# Nanobody designs against UPF0235 protein Ping_3043

The target is UPF0235 protein Ping_3043 from Psychromonas ingrahamii.

Target sequence: MAVDNLQYEGEDLLLRLVLQPKSSRDQFIGLLGDELKIAITAPPVDGKANAHLIKFLSKQFKVAKGAIIIEKGLLSRHKRVRVCAPKKMPEFFNSLNE

Starting nanobody, numbered sequentially along the chain: DVQLVESGGGLVQPGGSLRLSCAASGFTSSNYPMGWFRQAPGKEREFIGAINVVSGLTWYAYSEKGRFTISRDNSKNTLYLQMNSLRPEDTAVYYCAANIDNSFRISSYQYWGQGTLVTVSS

Every structure and binding outcome here is a computed prediction, and none has been measured.

Design 1. Binder Ser55 hydrogen-bonds to target Phe93 and Asn97, and the backbone of binder Asp101 bonds to target Lys88. Would Ser55Gln + Asp101Asn be a step backward? Prediction: Yes, a large one, so the starting nanobody remains the working design. No reliable pose emerges to explain it, though glutamine may be too long for serine's niche.

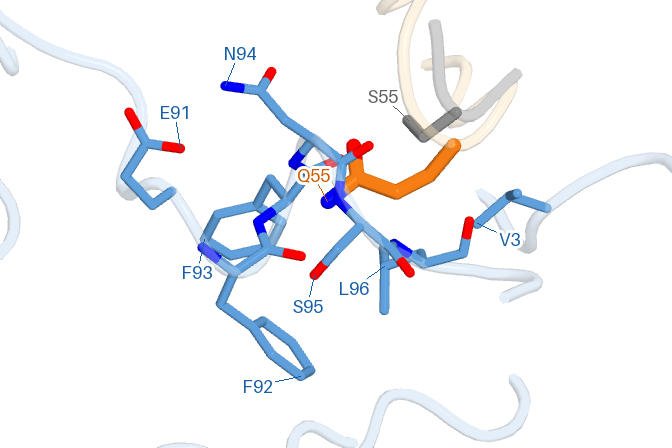
Ser55Gln, overlaid on the earlier pose near target Phe93, Asn94 and Leu96, with the old side chain gray, the new one orange and target residues blue. Here and below, any dashes link polar atoms that lie close in one sampled model; the description keeps to bonds found in a majority of the models.

Design 2. Binder Pro33 grazes target Met89, while binder Arg105 rests against target Pro86 and Lys87. With Pro33Gln + Arg105Asn, would the modelled complex be more or less stable? Prediction: Less stable, and the pair is dropped. The binder's placement is uncertain, but asparagine plausibly lacks the reach to pack as arginine does.

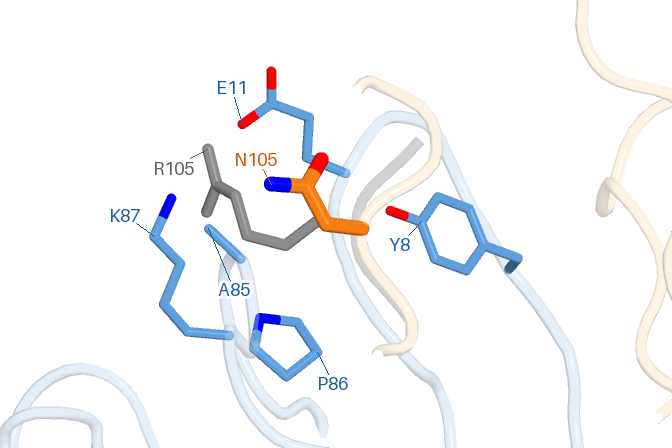
Arg105Asn beside target Glu11, Pro86 and Lys87.

Design 3. Binder Asn31 brushes target Asn94, and binder Ile106 lies against target Glu11. Does Asn31Thr + Ile106Pro improve predicted binding? Prediction: Yes, and this becomes the working design. Thr31 makes no lasting contact, while Pro106 meets target Tyr8. Binder Arg105 leaves target Lys87 and forms a salt bridge with Glu11, which also gains a hydrogen bond from binder Ser107. Proline may hold the CDR3 loop in a helpful shape, although neither replacement is tested alone.

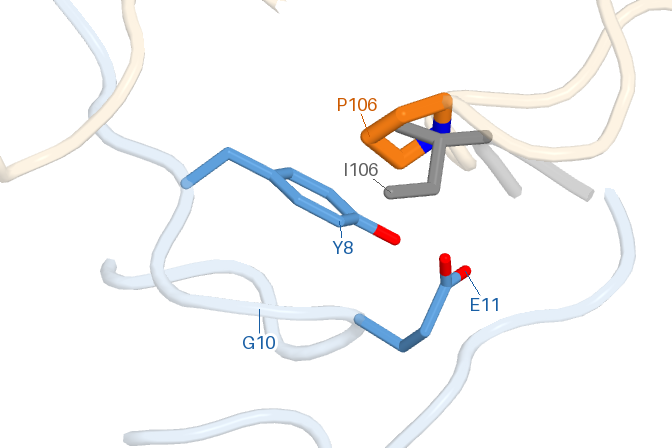
Ile106Pro beside target Tyr8, Gly10 and Glu11.

Design 4. Binder Phe104 sits in a hydrophobic patch that includes target Tyr8, Met89 and Phe93, and binder Pro106 also touches Tyr8. Should Phe104Leu + Pro106Tyr be a priority to make? Prediction: No, expected binding falls sharply. Without a dependable pose the cause is unclear, but leucine may underfill the patch while tyrosine loosens the loop.

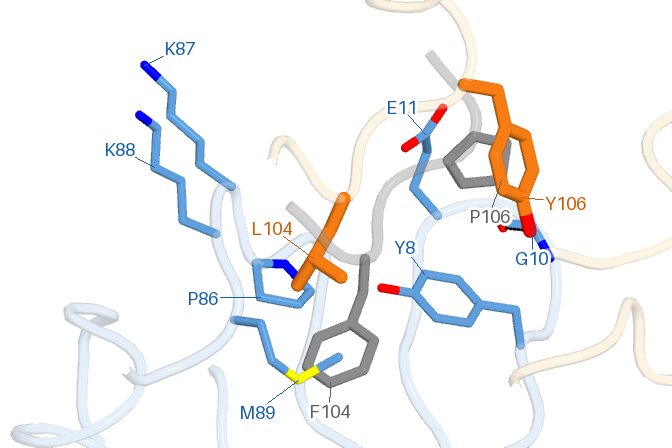
Phe104Leu + Pro106Tyr near target Tyr8, Glu11 and Met89.

Design 5. Binder Ser103 skims target Pro86, Lys87 and Met89, while binder Arg105 pairs with target Glu11. Is predicted binding weaker or stronger with Ser103Leu + Arg105Ser? Prediction: Weaker, so the working design stands. The new contacts cannot be assigned with confidence, but serine at 105 lacks the charge and length the salt bridge needs.

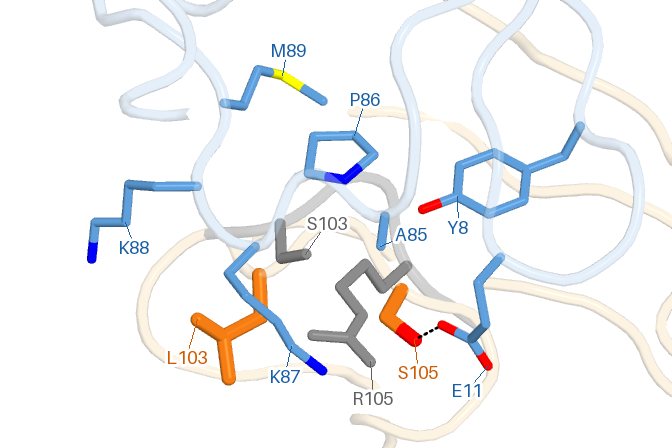
Ser103Leu + Arg105Ser near target Glu11, Pro86 and Lys87.

Design 6. Binder Ser103 again lies lightly on the target, and binder Arg105 contacts target Glu11 and Pro86. Which way does computed affinity move with Ser103Pro + Arg105Gly? Prediction: Downward, and neither is kept. No clear binding arrangement results. Glycine removes the charged side chain, and both replacements may alter the loop's shape.

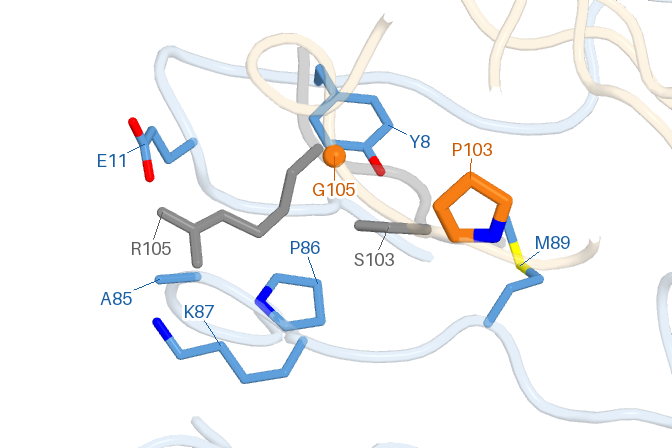
Ser103Pro + Arg105Gly near target Glu11, Pro86 and Met89.

Design 7. Binder Ser30 has no persistent target contact, and binder Val54 only just reaches target Asn94. Would Ser30Asp + Val54Arg be a step backward? Prediction: No, a step forward, giving a new working design. Arg54 forms salt bridges with target Glu91 and Glu98 and bonds to the backbone of Asn94, which also gains a hydrogen bond from binder Asn102. Asp30 finds no steady partner, so charge pairing at 54 is a plausible explanation, though the two effects are not separated.

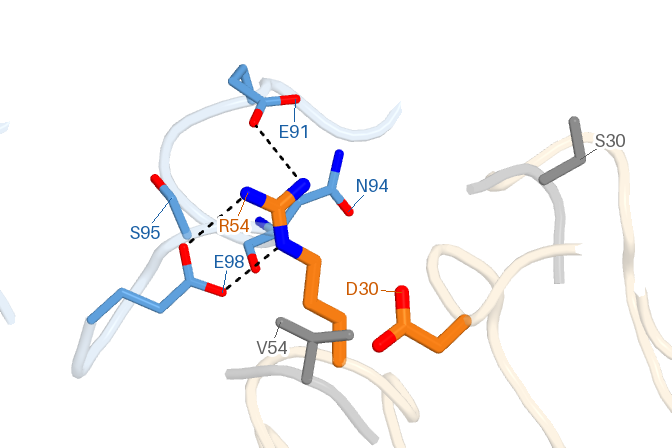
Ser30Asp + Val54Arg, with target Glu91, Asn94 and Glu98.

Design 8. Binder Ser103 grazes target Lys87 and Met89, and binder Arg105 bridges to target Glu11. Would Ser103Thr + Arg105Tyr make the modelled complex more or less stable? Prediction: Much less stable, and both are discarded. Thr103 meets target Lys87 and Lys88, while Tyr105 lies across Glu11 and Ala85 through Lys87. The added packing apparently cannot repay the losses: the salt bridge, the hydrogen bond from binder Ser107 to Glu11, and binder Phe104's contact with target Leu6 and Phe93.

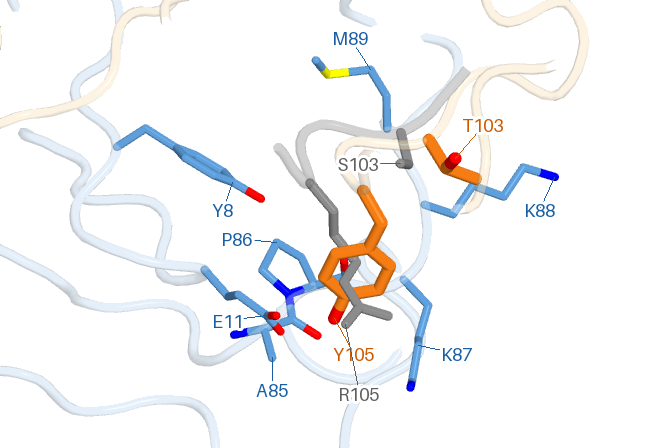
Ser103Thr + Arg105Tyr near target Glu11, Pro86, Lys87 and Lys88.

Design 9. Binder Arg54 pairs with target Glu91 and Glu98, and binder Leu57 rests on target Leu6 and Phe93. Does Arg54Leu + Leu57Tyr improve predicted binding? Prediction: No, it is far worse. Leu54 keeps only its packing against target Asn94, while Tyr57 adds contacts with target Asn5, Leu31 and Leu96. Losing the salt bridges, along with a backbone bond between binder Tyr60 and target Leu6, probably outweighs those additions.

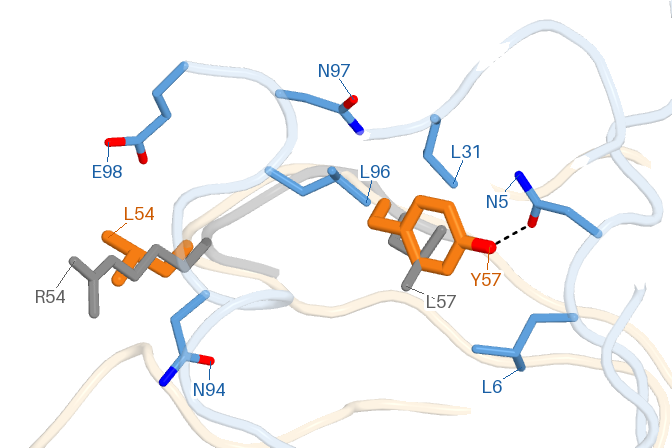
Arg54Leu + Leu57Tyr near target Asn5, Leu6, Asn94 and Glu98.

Design 10. Binder Thr58 hydrogen-bonds to target Asn5 and pairs backbones with Leu6, while binder Pro106 touches target Tyr8. Does Thr58Ala + Pro106Ile deserve priority? Prediction: No, expected binding falls. Ala58 loses those bonds and scarcely reaches the target. Ile106 still meets Tyr8, but binder Arg105 loses its salt bridge, which suggests that proline helps position its neighbor.

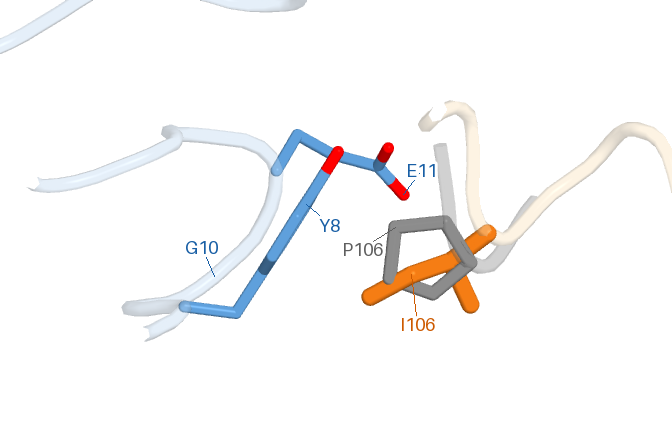
Pro106Ile beside target Tyr8, Gly10 and Glu11.

Design 11. Binder Arg54 engages target Glu91 and Glu98, and binder Phe104 occupies the hydrophobic patch. Is predicted binding weaker or stronger with Arg54Tyr + Phe104Val? Prediction: Far weaker, leaving the working design unchanged. There is no trustworthy pose, but removing a positive charge and shrinking a hydrophobic anchor could undermine both sites at once.

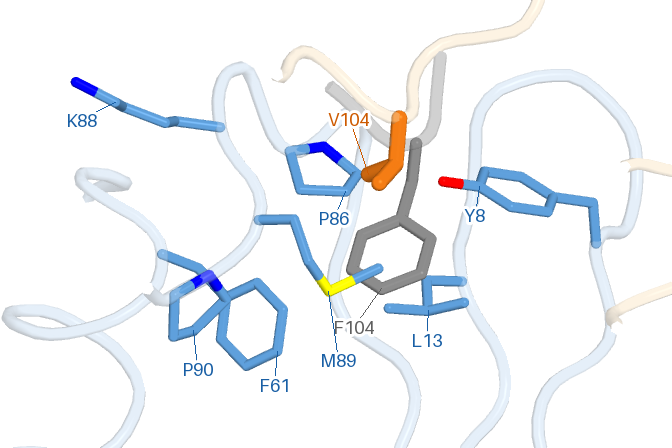
Phe104Val among target Tyr8, Leu13, Phe61 and Met89.

Design 12. Binder Trp59 and Phe104 both touch target Leu6, Tyr8 and Met89, with Phe104 also reaching Leu13, Phe61, Pro86 and Phe93. Which way does computed affinity move with Trp59Phe + Phe104Trp? Prediction: Upward, and both enter the working design. Phe59 lies on Leu6 and Tyr8, and Trp104 on Tyr8, Met89 and Phe93. Binder Asn102 gains a bond to the Met89 backbone, while binder Tyr60 loses its bond to Leu6. The contacts alone do not explain the gain; perhaps the exchanged rings fit their shared surface better.

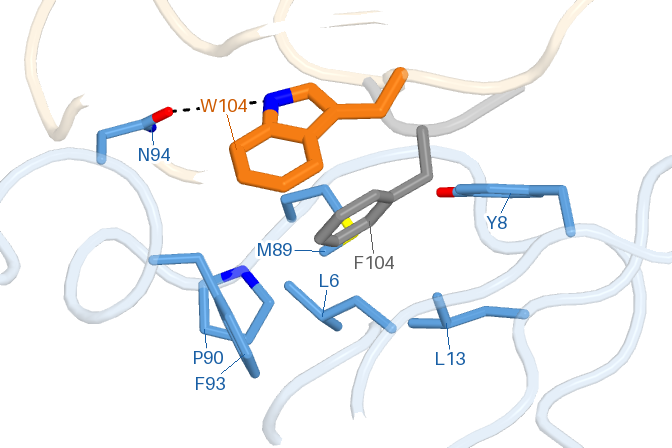
Phe104Trp among target Tyr8, Met89 and Phe93.

Design 13. Binder Phe59 covers target Leu6 and Tyr8, while binder Arg105 engages target Glu11, Ala85 and Pro86. Would Phe59Lys + Arg105His be a step backward? Prediction: Yes, modelled binding worsens greatly. The pose is too uncertain to read, but lysine probably suits the hydrophobic surface poorly, and the shorter, mostly neutral histidine is unlikely to keep the salt bridge.

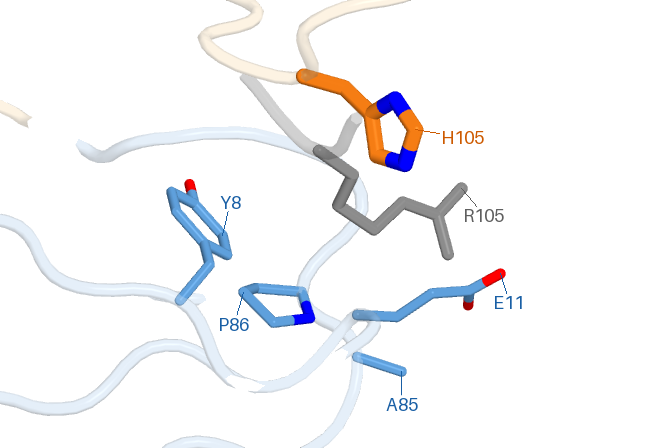
Arg105His beside target Glu11, Ala85 and Pro86.

Design 14. Binder Arg105 bridges to target Glu11, and binder Pro106 lies against target Tyr8 and Glu11. With Arg105Asn + Pro106Arg, would the modelled complex be more or less stable? Prediction: Far less stable, so neither stays. Both new residues merely brush the target, binder Ser107 loses its bonds to Glu11, and binder Arg54 parts from target Glu91. An arginine one position along apparently cannot stand in for Arg105.

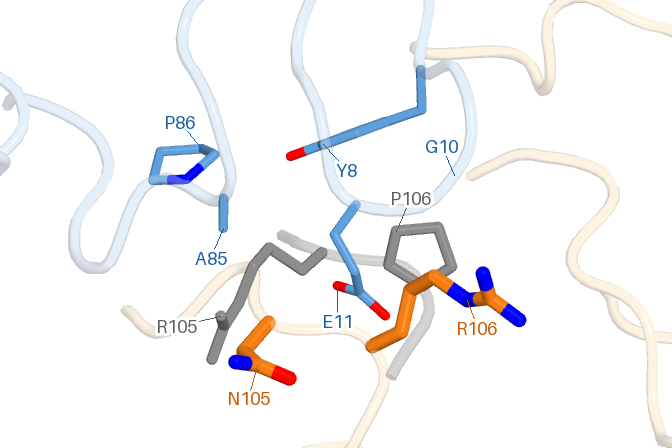
Arg105Asn + Pro106Arg near target Tyr8, Gly10 and Glu11.

Design 15. Binder Trp104 touches target Tyr8, Met89 and Phe93, and binder Pro106 touches Tyr8 and Glu11. Does Trp104Phe + Pro106Ile improve predicted binding? Prediction: No, it declines, and the working design stands. Phe104 reaches more of the hydrophobic patch and Ile106 still meets Tyr8. However, binder Asn102 loses hydrogen bonds to target Met89 and Asn94, and binder Arg105 approaches the like-charged target Lys87. These shifts may cancel the broader packing.

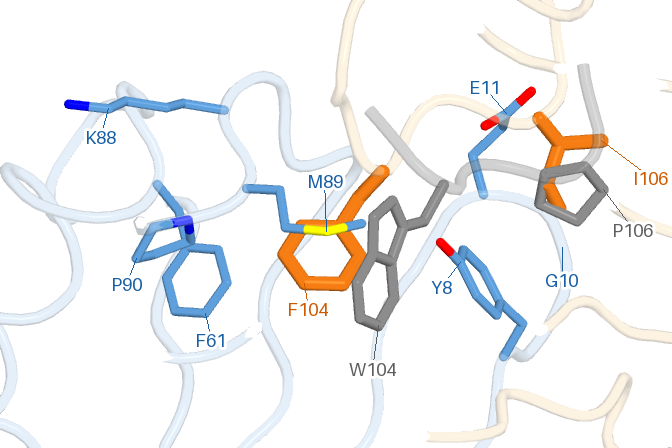
Trp104Phe + Pro106Ile near target Tyr8, Glu11, Phe61 and Met89.

Design 16. Binder Asn52 hydrogen-bonds to target Asn94, and binder Trp104 occupies the hydrophobic patch. Should Asn52Phe + Trp104Phe be a priority? Prediction: No, expected binding drops steeply. Phe52 trades the hydrogen bond for packing against target Met89, Phe93 and Asn94, while Phe104 does not reach Phe93. Binder Arg54 also loses its bridge to target Glu91, so the new ring at 52 may disturb nearby polar contacts.

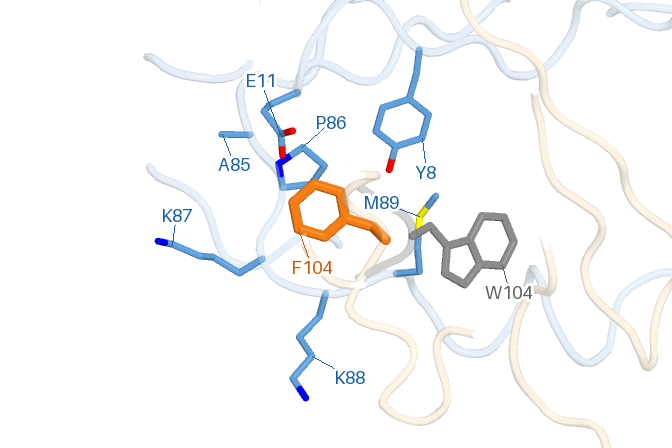
Trp104Phe near target Tyr8, Pro86, Lys87 and Met89.

The best overall is design 12, predicted to bind far better than the start. It carries Ser30Asp + Asn31Thr + Val54Arg + Trp59Phe + Phe104Trp + Ile106Pro.

Final sequence: DVQLVESGGGLVQPGGSLRLSCAASGFTSDTYPMGWFRQAPGKEREFIGAINVRSGLTFYAYSEKGRFTISRDNSKNTLYLQMNSLRPEDTAVYYCAANIDNSWRPSSYQYWGQGTLVTVSS

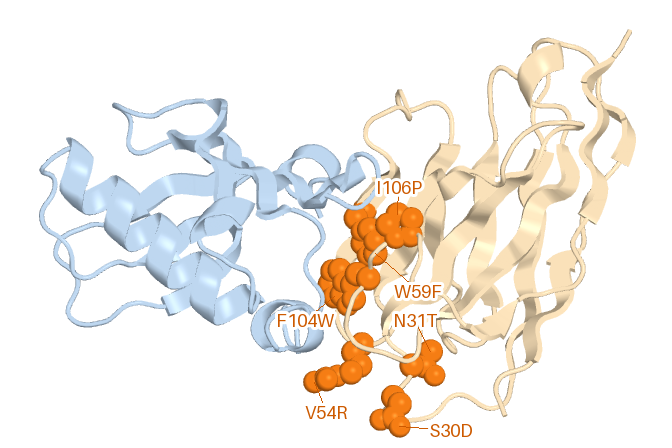
The final complex, with the target pale blue, the binder pale orange and the side chains that differ from the start as orange spheres.

The predictions favor an aromatic center flanked by positive charges. Binder Phe59 and Trp104, with Leu57, cover the target's hydrophobic Leu6, Tyr8, Met89 and Phe93. On one side, binder Arg54 pairs with target Glu91 and Glu98. On the other, binder Arg105 and Ser107 hold target Glu11, probably helped by the rigid Pro106. Small polar side chains at binder Asn52, Ser55 and Asn102 supply hydrogen bonds around target Asn94, and the backbones of binder Tyr60 and Tyr62 pair with target Tyr8.

The predictions disfavor designs that give up either arginine or Pro106, put a nonaromatic residue at 59 or 104, or add bulk at 52 or 55. Extra packing is a poor trade when salt bridges and hydrogen bonds go with it. Because every replacement comes paired with another, each single-position preference remains an inference.